A methionine on one of the target's helices sat at the heart of this site, with residues from two binder helices and the loop between them gathered around it. The target was a bacterial YCII-related domain-containing protein, and the binder was a 65-residue minibinder. All structures and binding outcomes here were computed, and none was checked by experiment.

Target sequence: MRIMGLLKADKHSEAGAPPSMEMMQRMGTFVEEITKAGVMLSTDGLTPTSKGKRVRLSDGKVTVTDGPFTESKELIASYALFQVKTMDEAVKWTTRFLEVLGEGECELRPLFEASDFSPEETKR

Starting binder: SFREDQARSARRVRRFLEARDAESARREAEAFFRRLVRMFEHKFAVSPEYLVLWARLKRLEEALR

That methionine was target M24. In the starting model, binder helix 2 lay against target P18 to M24, the following loop reached target strand residues L7, A77 and S78, and helix 3 ran along the target helix from M21 to E32. Binder R3 formed a salt bridge with target D44, while binder R56 and R59 paired with target E32. Each design was compared with the template, meaning the best binder up to that point.

The binder bearing F to L at position 40, H to R at position 42 and R to A at position 56 was predicted to stick far worse than the starting template. It could not be placed reliably on the target, so its contacts were unknown. Alanine could not keep the salt bridge to target E32, but either loop edit might equally have been responsible.

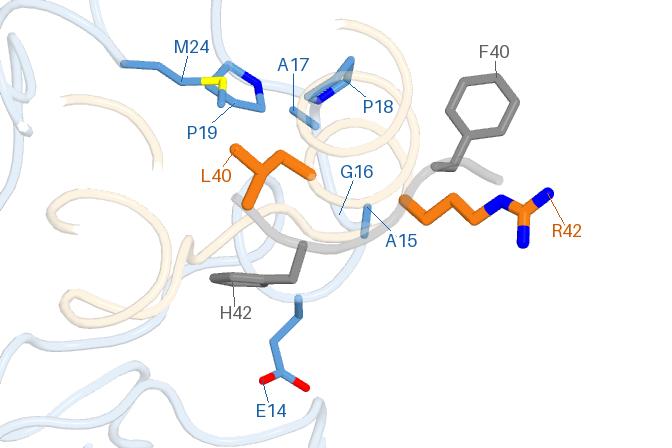
H to R at position 42 and F to L at position 40, overlaid on the earlier pose near target E14 to P19, with old side chains gray, new ones orange and target residues blue. Each close-up shows one of several predicted models, with close polar atoms joined by dashes; a bond that most other predictions lack is treated as absent in the text.

With H to L at position 42 alone, the modelled grip loosened. This loop histidine had only grazed target S13, and leucine found no lasting partner. Neighbouring binder K43 and F44 lost target L101, and binder F33 lost target P19, suggesting that the edit disturbed how the loop was seated.

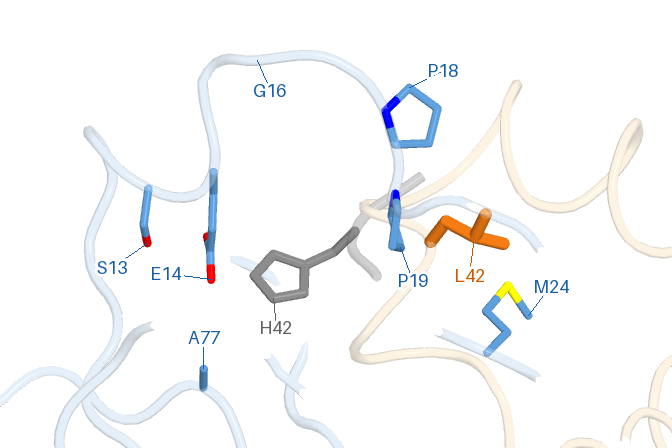
H to L at position 42, near target S13, E14 and P19.

The mutant with W to L at position 54 was expected to bind more avidly, and it became the template. On helix 3, leucine touched the same target M21, M24 and Q25 as tryptophan had, while binder H42 gained contact with target P48. Perhaps the smaller hydrophobic side chain covered the methionines adequately while letting the binder settle more comfortably.

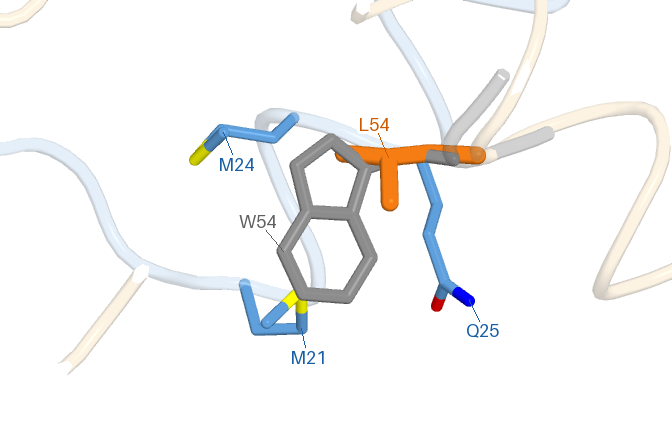
W to L at position 54, with target M21, M24 and Q25.

For F to W at position 33, predicted binding was far weaker than the template's. The helix 2 tryptophan kept phenylalanine's contacts with target P19, S20, M21 and M24 and added a hydrogen bond to the P19 backbone. Those contacts did not explain the drop, although the larger ring may have been awkward to accommodate.

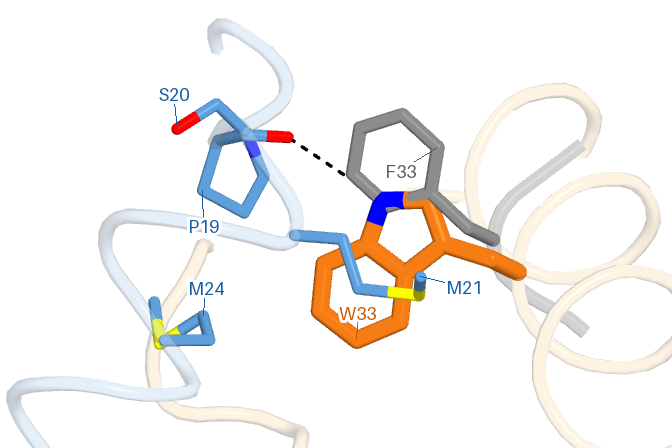
F to W at position 33, with target P19, S20, M21 and M24.

Changing K to G at position 58 improved computed binding, and the edit was carried forward. The helix 3 lysine had rested against target Q25, which glycine hardly reached. However, the backbone of binder L54 now hydrogen-bonded to that glutamine, and binder H42 bonded to the backbone of target L46. Glycine usually costs a helix stability, so the benefit plausibly came from clearing space around target Q25.

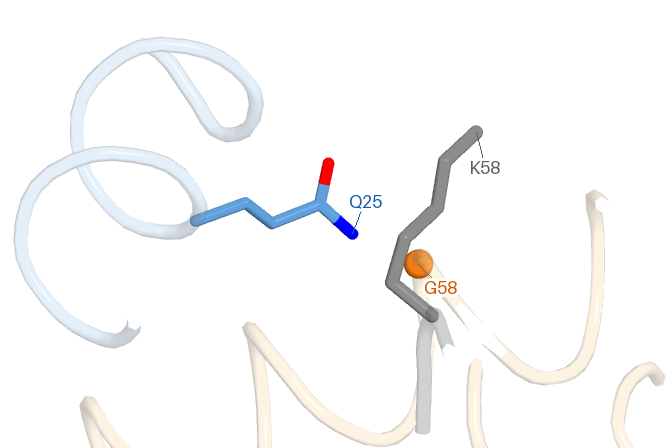
K to G at position 58, beside target Q25.

On this template, the binder bearing H to L at position 42 was predicted to hold on far less well. Leucine kept the contact with target P48 and added target G16, but its side chain could not reproduce histidine's hydrogen bond to the target L46 backbone. Along with the earlier leucine design, this suggested that the position preferred a polar group.

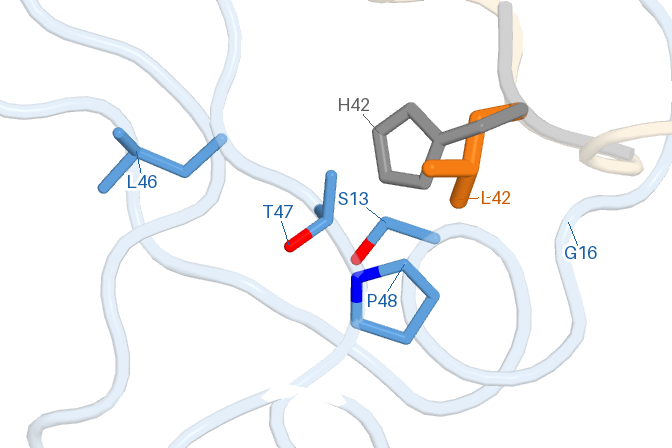
H to L at position 42, with target G16, L46 and P48.

With L to H at position 51, the predicted grip loosened sharply. This helix 3 leucine had nestled against target M24 and M27. Histidine kept both and hydrogen-bonded to the M24 backbone, but the bonds from binder H42 to target L46 and from binder L54 to target Q25 disappeared. A polar ring is costly to strip of water, and it probably suited this methionine surface poorly.

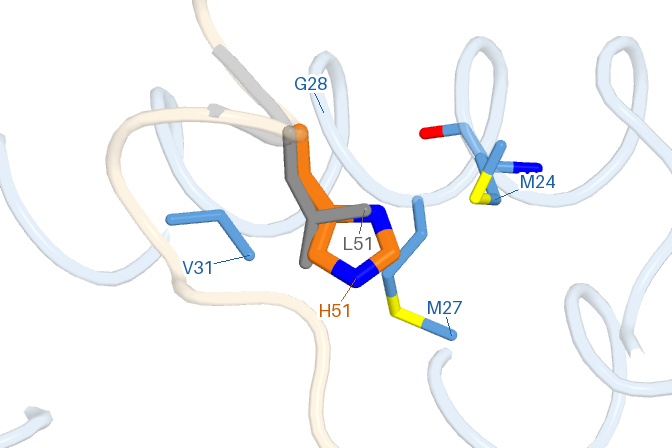
L to H at position 51, with target M24, M27, G28 and V31.

A design combining F to D at position 40, E to M at position 41 and F to Q at position 44 was expected to bind more avidly, and it took over as template. In the loop, binder D40 remained peripheral, skimming target P48, S50 and K51. Binder M41 lay against target T47, whereas the glutamate had met target G16. Binder Q44 kept target L7, exchanged target S13 and A77 for S78, and made a backbone-to-backbone hydrogen bond with target G45, although binder H42 lost its bond to target L46. The loop may have fitted the strand better, but no single edit could be credited.

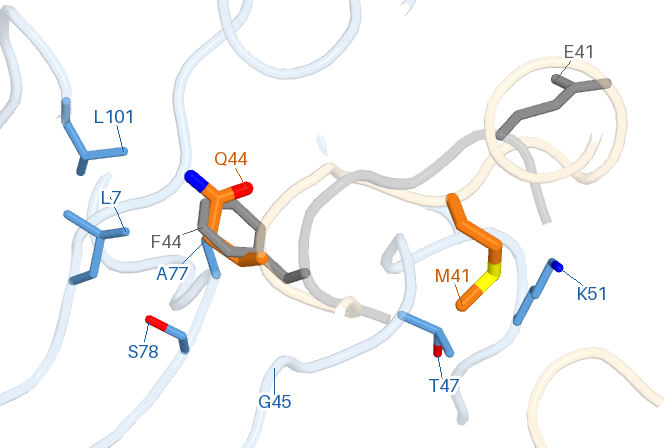
F to Q at position 44 and E to M at position 41, with target L7, G45, T47 and S78.

For M to Q at position 39, D to M at position 40 and E to H at position 61, expected binding was much weaker. The backbone hydrogen bond from binder M39 to target K51 was lost, and binder H61 had no regular partner. The pose shifted, with binder M40 lying on target P19 and M24, away from the aspartate's neighbours. The new methionine may have pulled the loop toward that hydrophobic patch, though it was not tested alone.

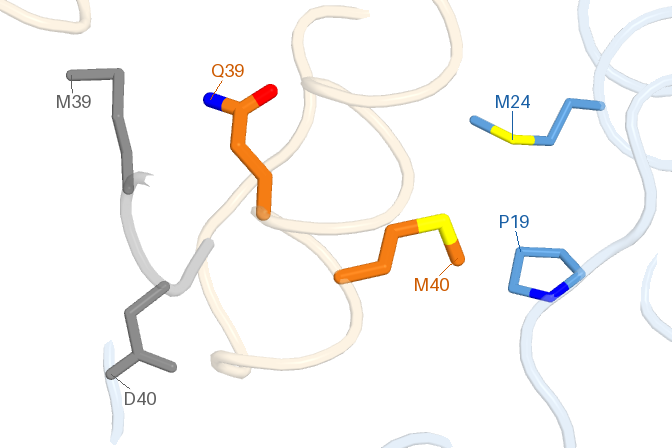
D to M at position 40 and M to Q at position 39, with the old binder overlaid on the new pose near target P19 and M24.

In terms of predicted binding, E to N at position 61 changed essentially nothing, and the template stayed. The glutamate, late in helix 3, had only brushed target Q25, and asparagine made no consistent contact. There seemed to be little to lose at this edge of the interface.

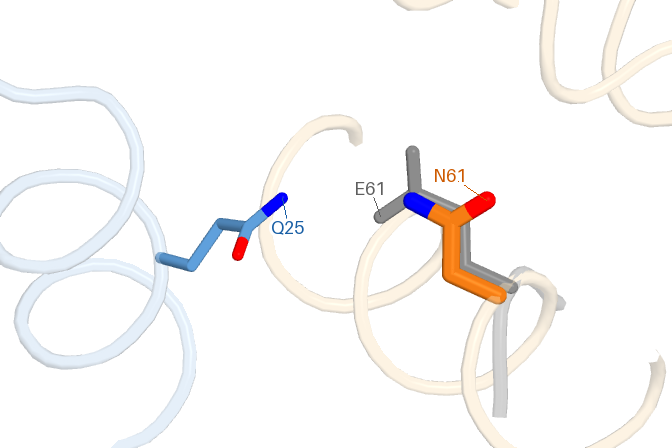
E to N at position 61, near target Q25.

The binder bearing G to Y at position 58 stuck worse than the template in the prediction. Tyrosine leaned on target Q25, as lysine once had, and the hydrogen bond from the binder L54 backbone to that glutamine vanished. Both large side chains thus fared worse than glycine, supporting the idea that this spot needed room.

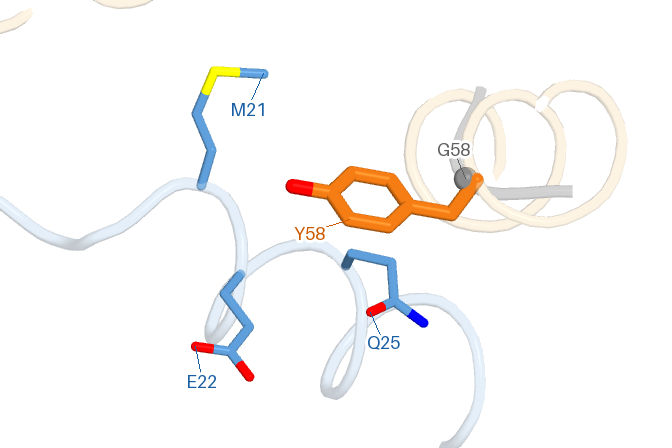
G to Y at position 58, with target M21, E22 and Q25.

With A to K at position 29, Q to F at position 44 and L to I at position 57, the modelled grip neither tightened nor loosened appreciably. Binder K29 made fuller contact with target M21 than alanine had, and binder I57 lost leucine's faint touch on target Q25. Binder F44 covered target L7, G45, A77 and S78 without the backbone hydrogen bond. Packing may have substituted for that bond, or the edits may have offset one another. None was kept.

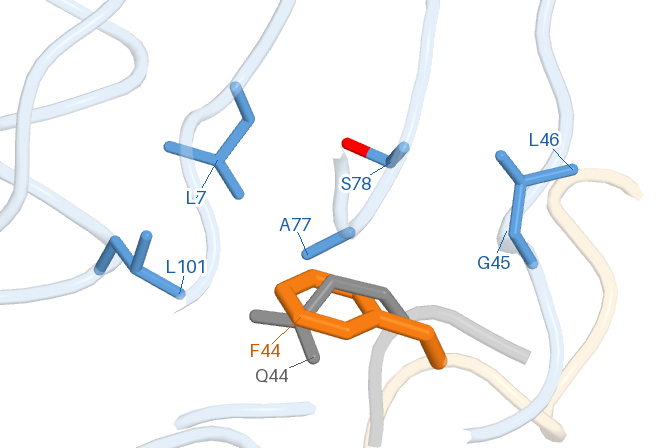
Q to F at position 44, with target L7, G45, A77 and S78.

The mutant with R to K at position 3 was expected to bind much as the template did, and was not adopted. Lysine preserved the salt bridge from helix 1 to target D44, so either positively charged side chain appeared to serve.

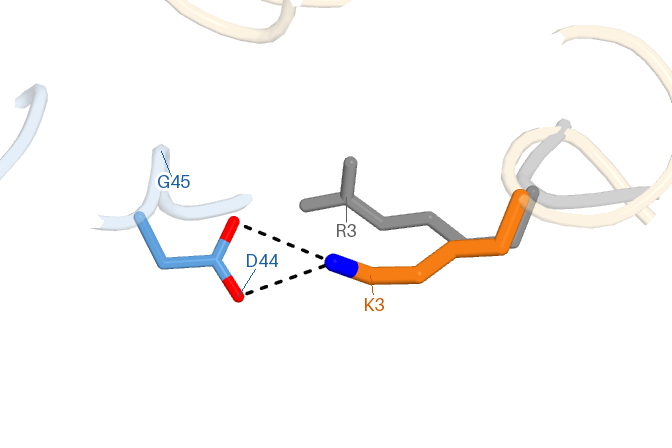
R to K at position 3, with target D44 and G45.

For Q to N at position 44, R to Q at position 59 and E to R at position 61, computed binding was far weaker. Binder N44, a methylene shorter than glutamine, only skimmed the target strands and lacked the backbone bond to target G45. Binder Q59 gave up the salt bridge to target E32, although binder R56 picked one up, and binder R61 found no partner. Either the shorter reach or the lost charge could have mattered.

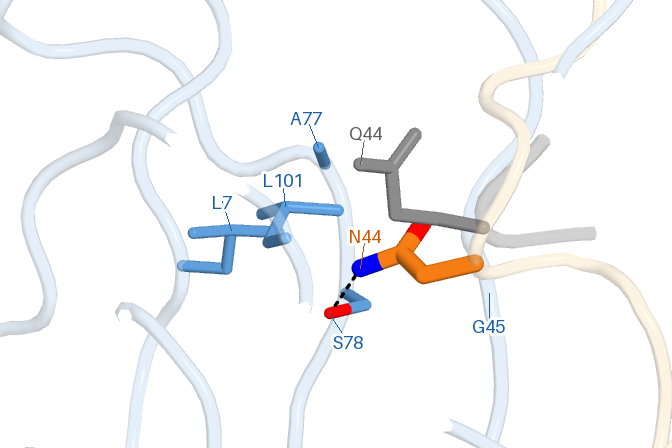
Q to N at position 44, with target L7, G45, A77 and S78.

Combining R to V at position 3, R to E at position 34 and A to T at position 55 badly impaired predicted binding. Valine removed the salt bridge to target D44, while binder position 34 had no persistent contact before or after. Binder T55 stayed on target G28 and added hydrogen bonds to the backbones of target Q25 and T29. A glycine lets another helix approach closely, so branched threonine may have crowded it, but that could not be separated from the charge changes.

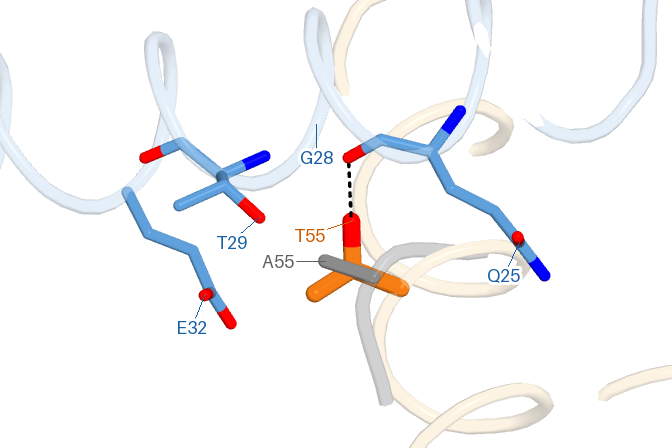
A to T at position 55, with target Q25, G28 and T29.

The binder bearing F to Q at position 33, K to Y at position 43 and E to T at position 61 was predicted to stick about as well as the template. Binder Q33 still touched target M21 and M24 and hydrogen-bonded to the target P19 backbone. Binder Y43 kept target P19 and M23, left M24 and reached L7, F97 and L101, while binder T61 made no lasting contact. The tyrosine's broader packing might have compensated for the lost phenylalanine ring. The template was retained.

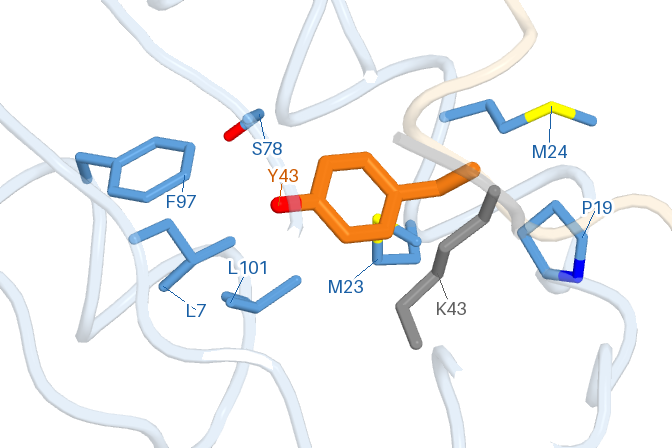
K to Y at position 43, with target L7, P19, M23, F97 and L101.

With L to F at position 57, the computed grip stayed about the same, so leucine remained. It had just grazed target Q25, whereas phenylalanine reached from helix 3 onto target M21. Binder E61 gained a hydrogen bond to target Q25, but binder L54 lost its own, and binder H42 lost one to the target S13 backbone. Gains and losses apparently balanced.

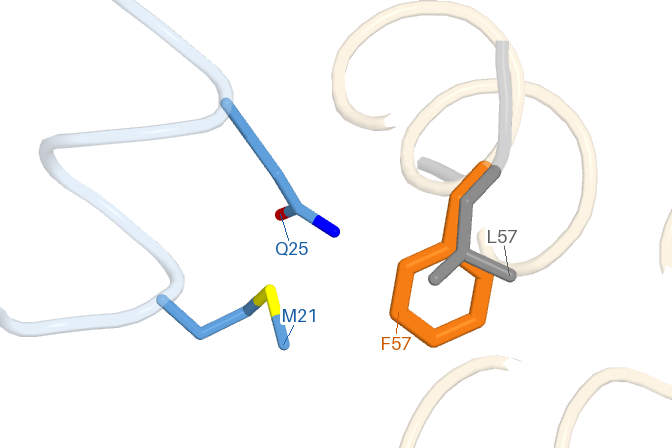
L to F at position 57, with target M21 and Q25.

The mutant with H to T at position 42 was expected to bind about as avidly as the template and did not replace it. Threonine kept touching target S13 and P48 but lost target E14 and the hydrogen bond to the S13 backbone. That bond therefore seemed dispensable, and a small polar residue was tolerated where leucine had not been on earlier templates.

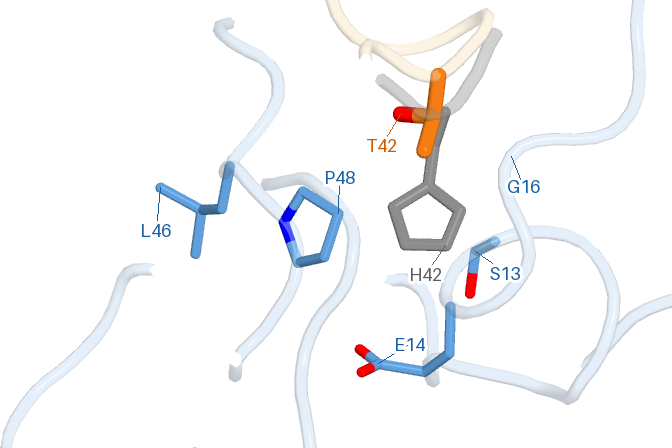
H to T at position 42, with target S13, E14 and P48.

The best design overall carried F to D at position 40, E to M at position 41, F to Q at position 44, W to L at position 54 and K to G at position 58. It was predicted to bind far better than the start, with a confidently modelled interface.

Final binder: SFREDQARSARRVRRFLEARDAESARREAEAFFRRLVRMDMHKQAVSPEYLVLLARLGRLEEALR

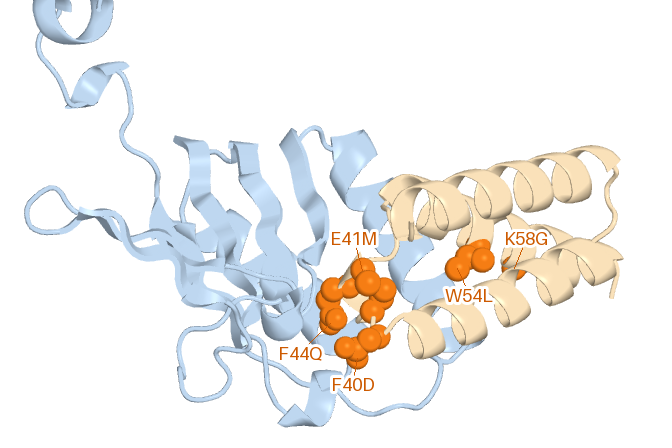
The final complex, with the target pale blue, the binder pale orange and side chains that differ from the start as orange spheres.

Taken together, the predictions favored moderate hydrophobic side chains over the target's methionine-rich helix. Binder F33, V46 and L51 surrounded target M24, with binder V37 and V52 extending the cover to target P18 and V31. Along helix 3, they favored leucine over tryptophan at 54 and glycine at 58, and the best design kept alanine at 55 opposite target G28.

In the binder loop, they favored histidine or threonine at 42 and the combination of D40, M41 and Q44. Position 44 seemed to need enough reach to meet the target strands, which phenylalanine also had, and position 43 accepted lysine or, alongside other edits, tyrosine. Positive charges at binder positions 3 and 59, facing target D44 and E32, looked worth keeping, though they were only removed in combined designs. The clearest things to avoid were leucine at 42, histidine at 51, tryptophan at 33 and bulk at 58, even when the new side chain offered an extra contact or hydrogen bond.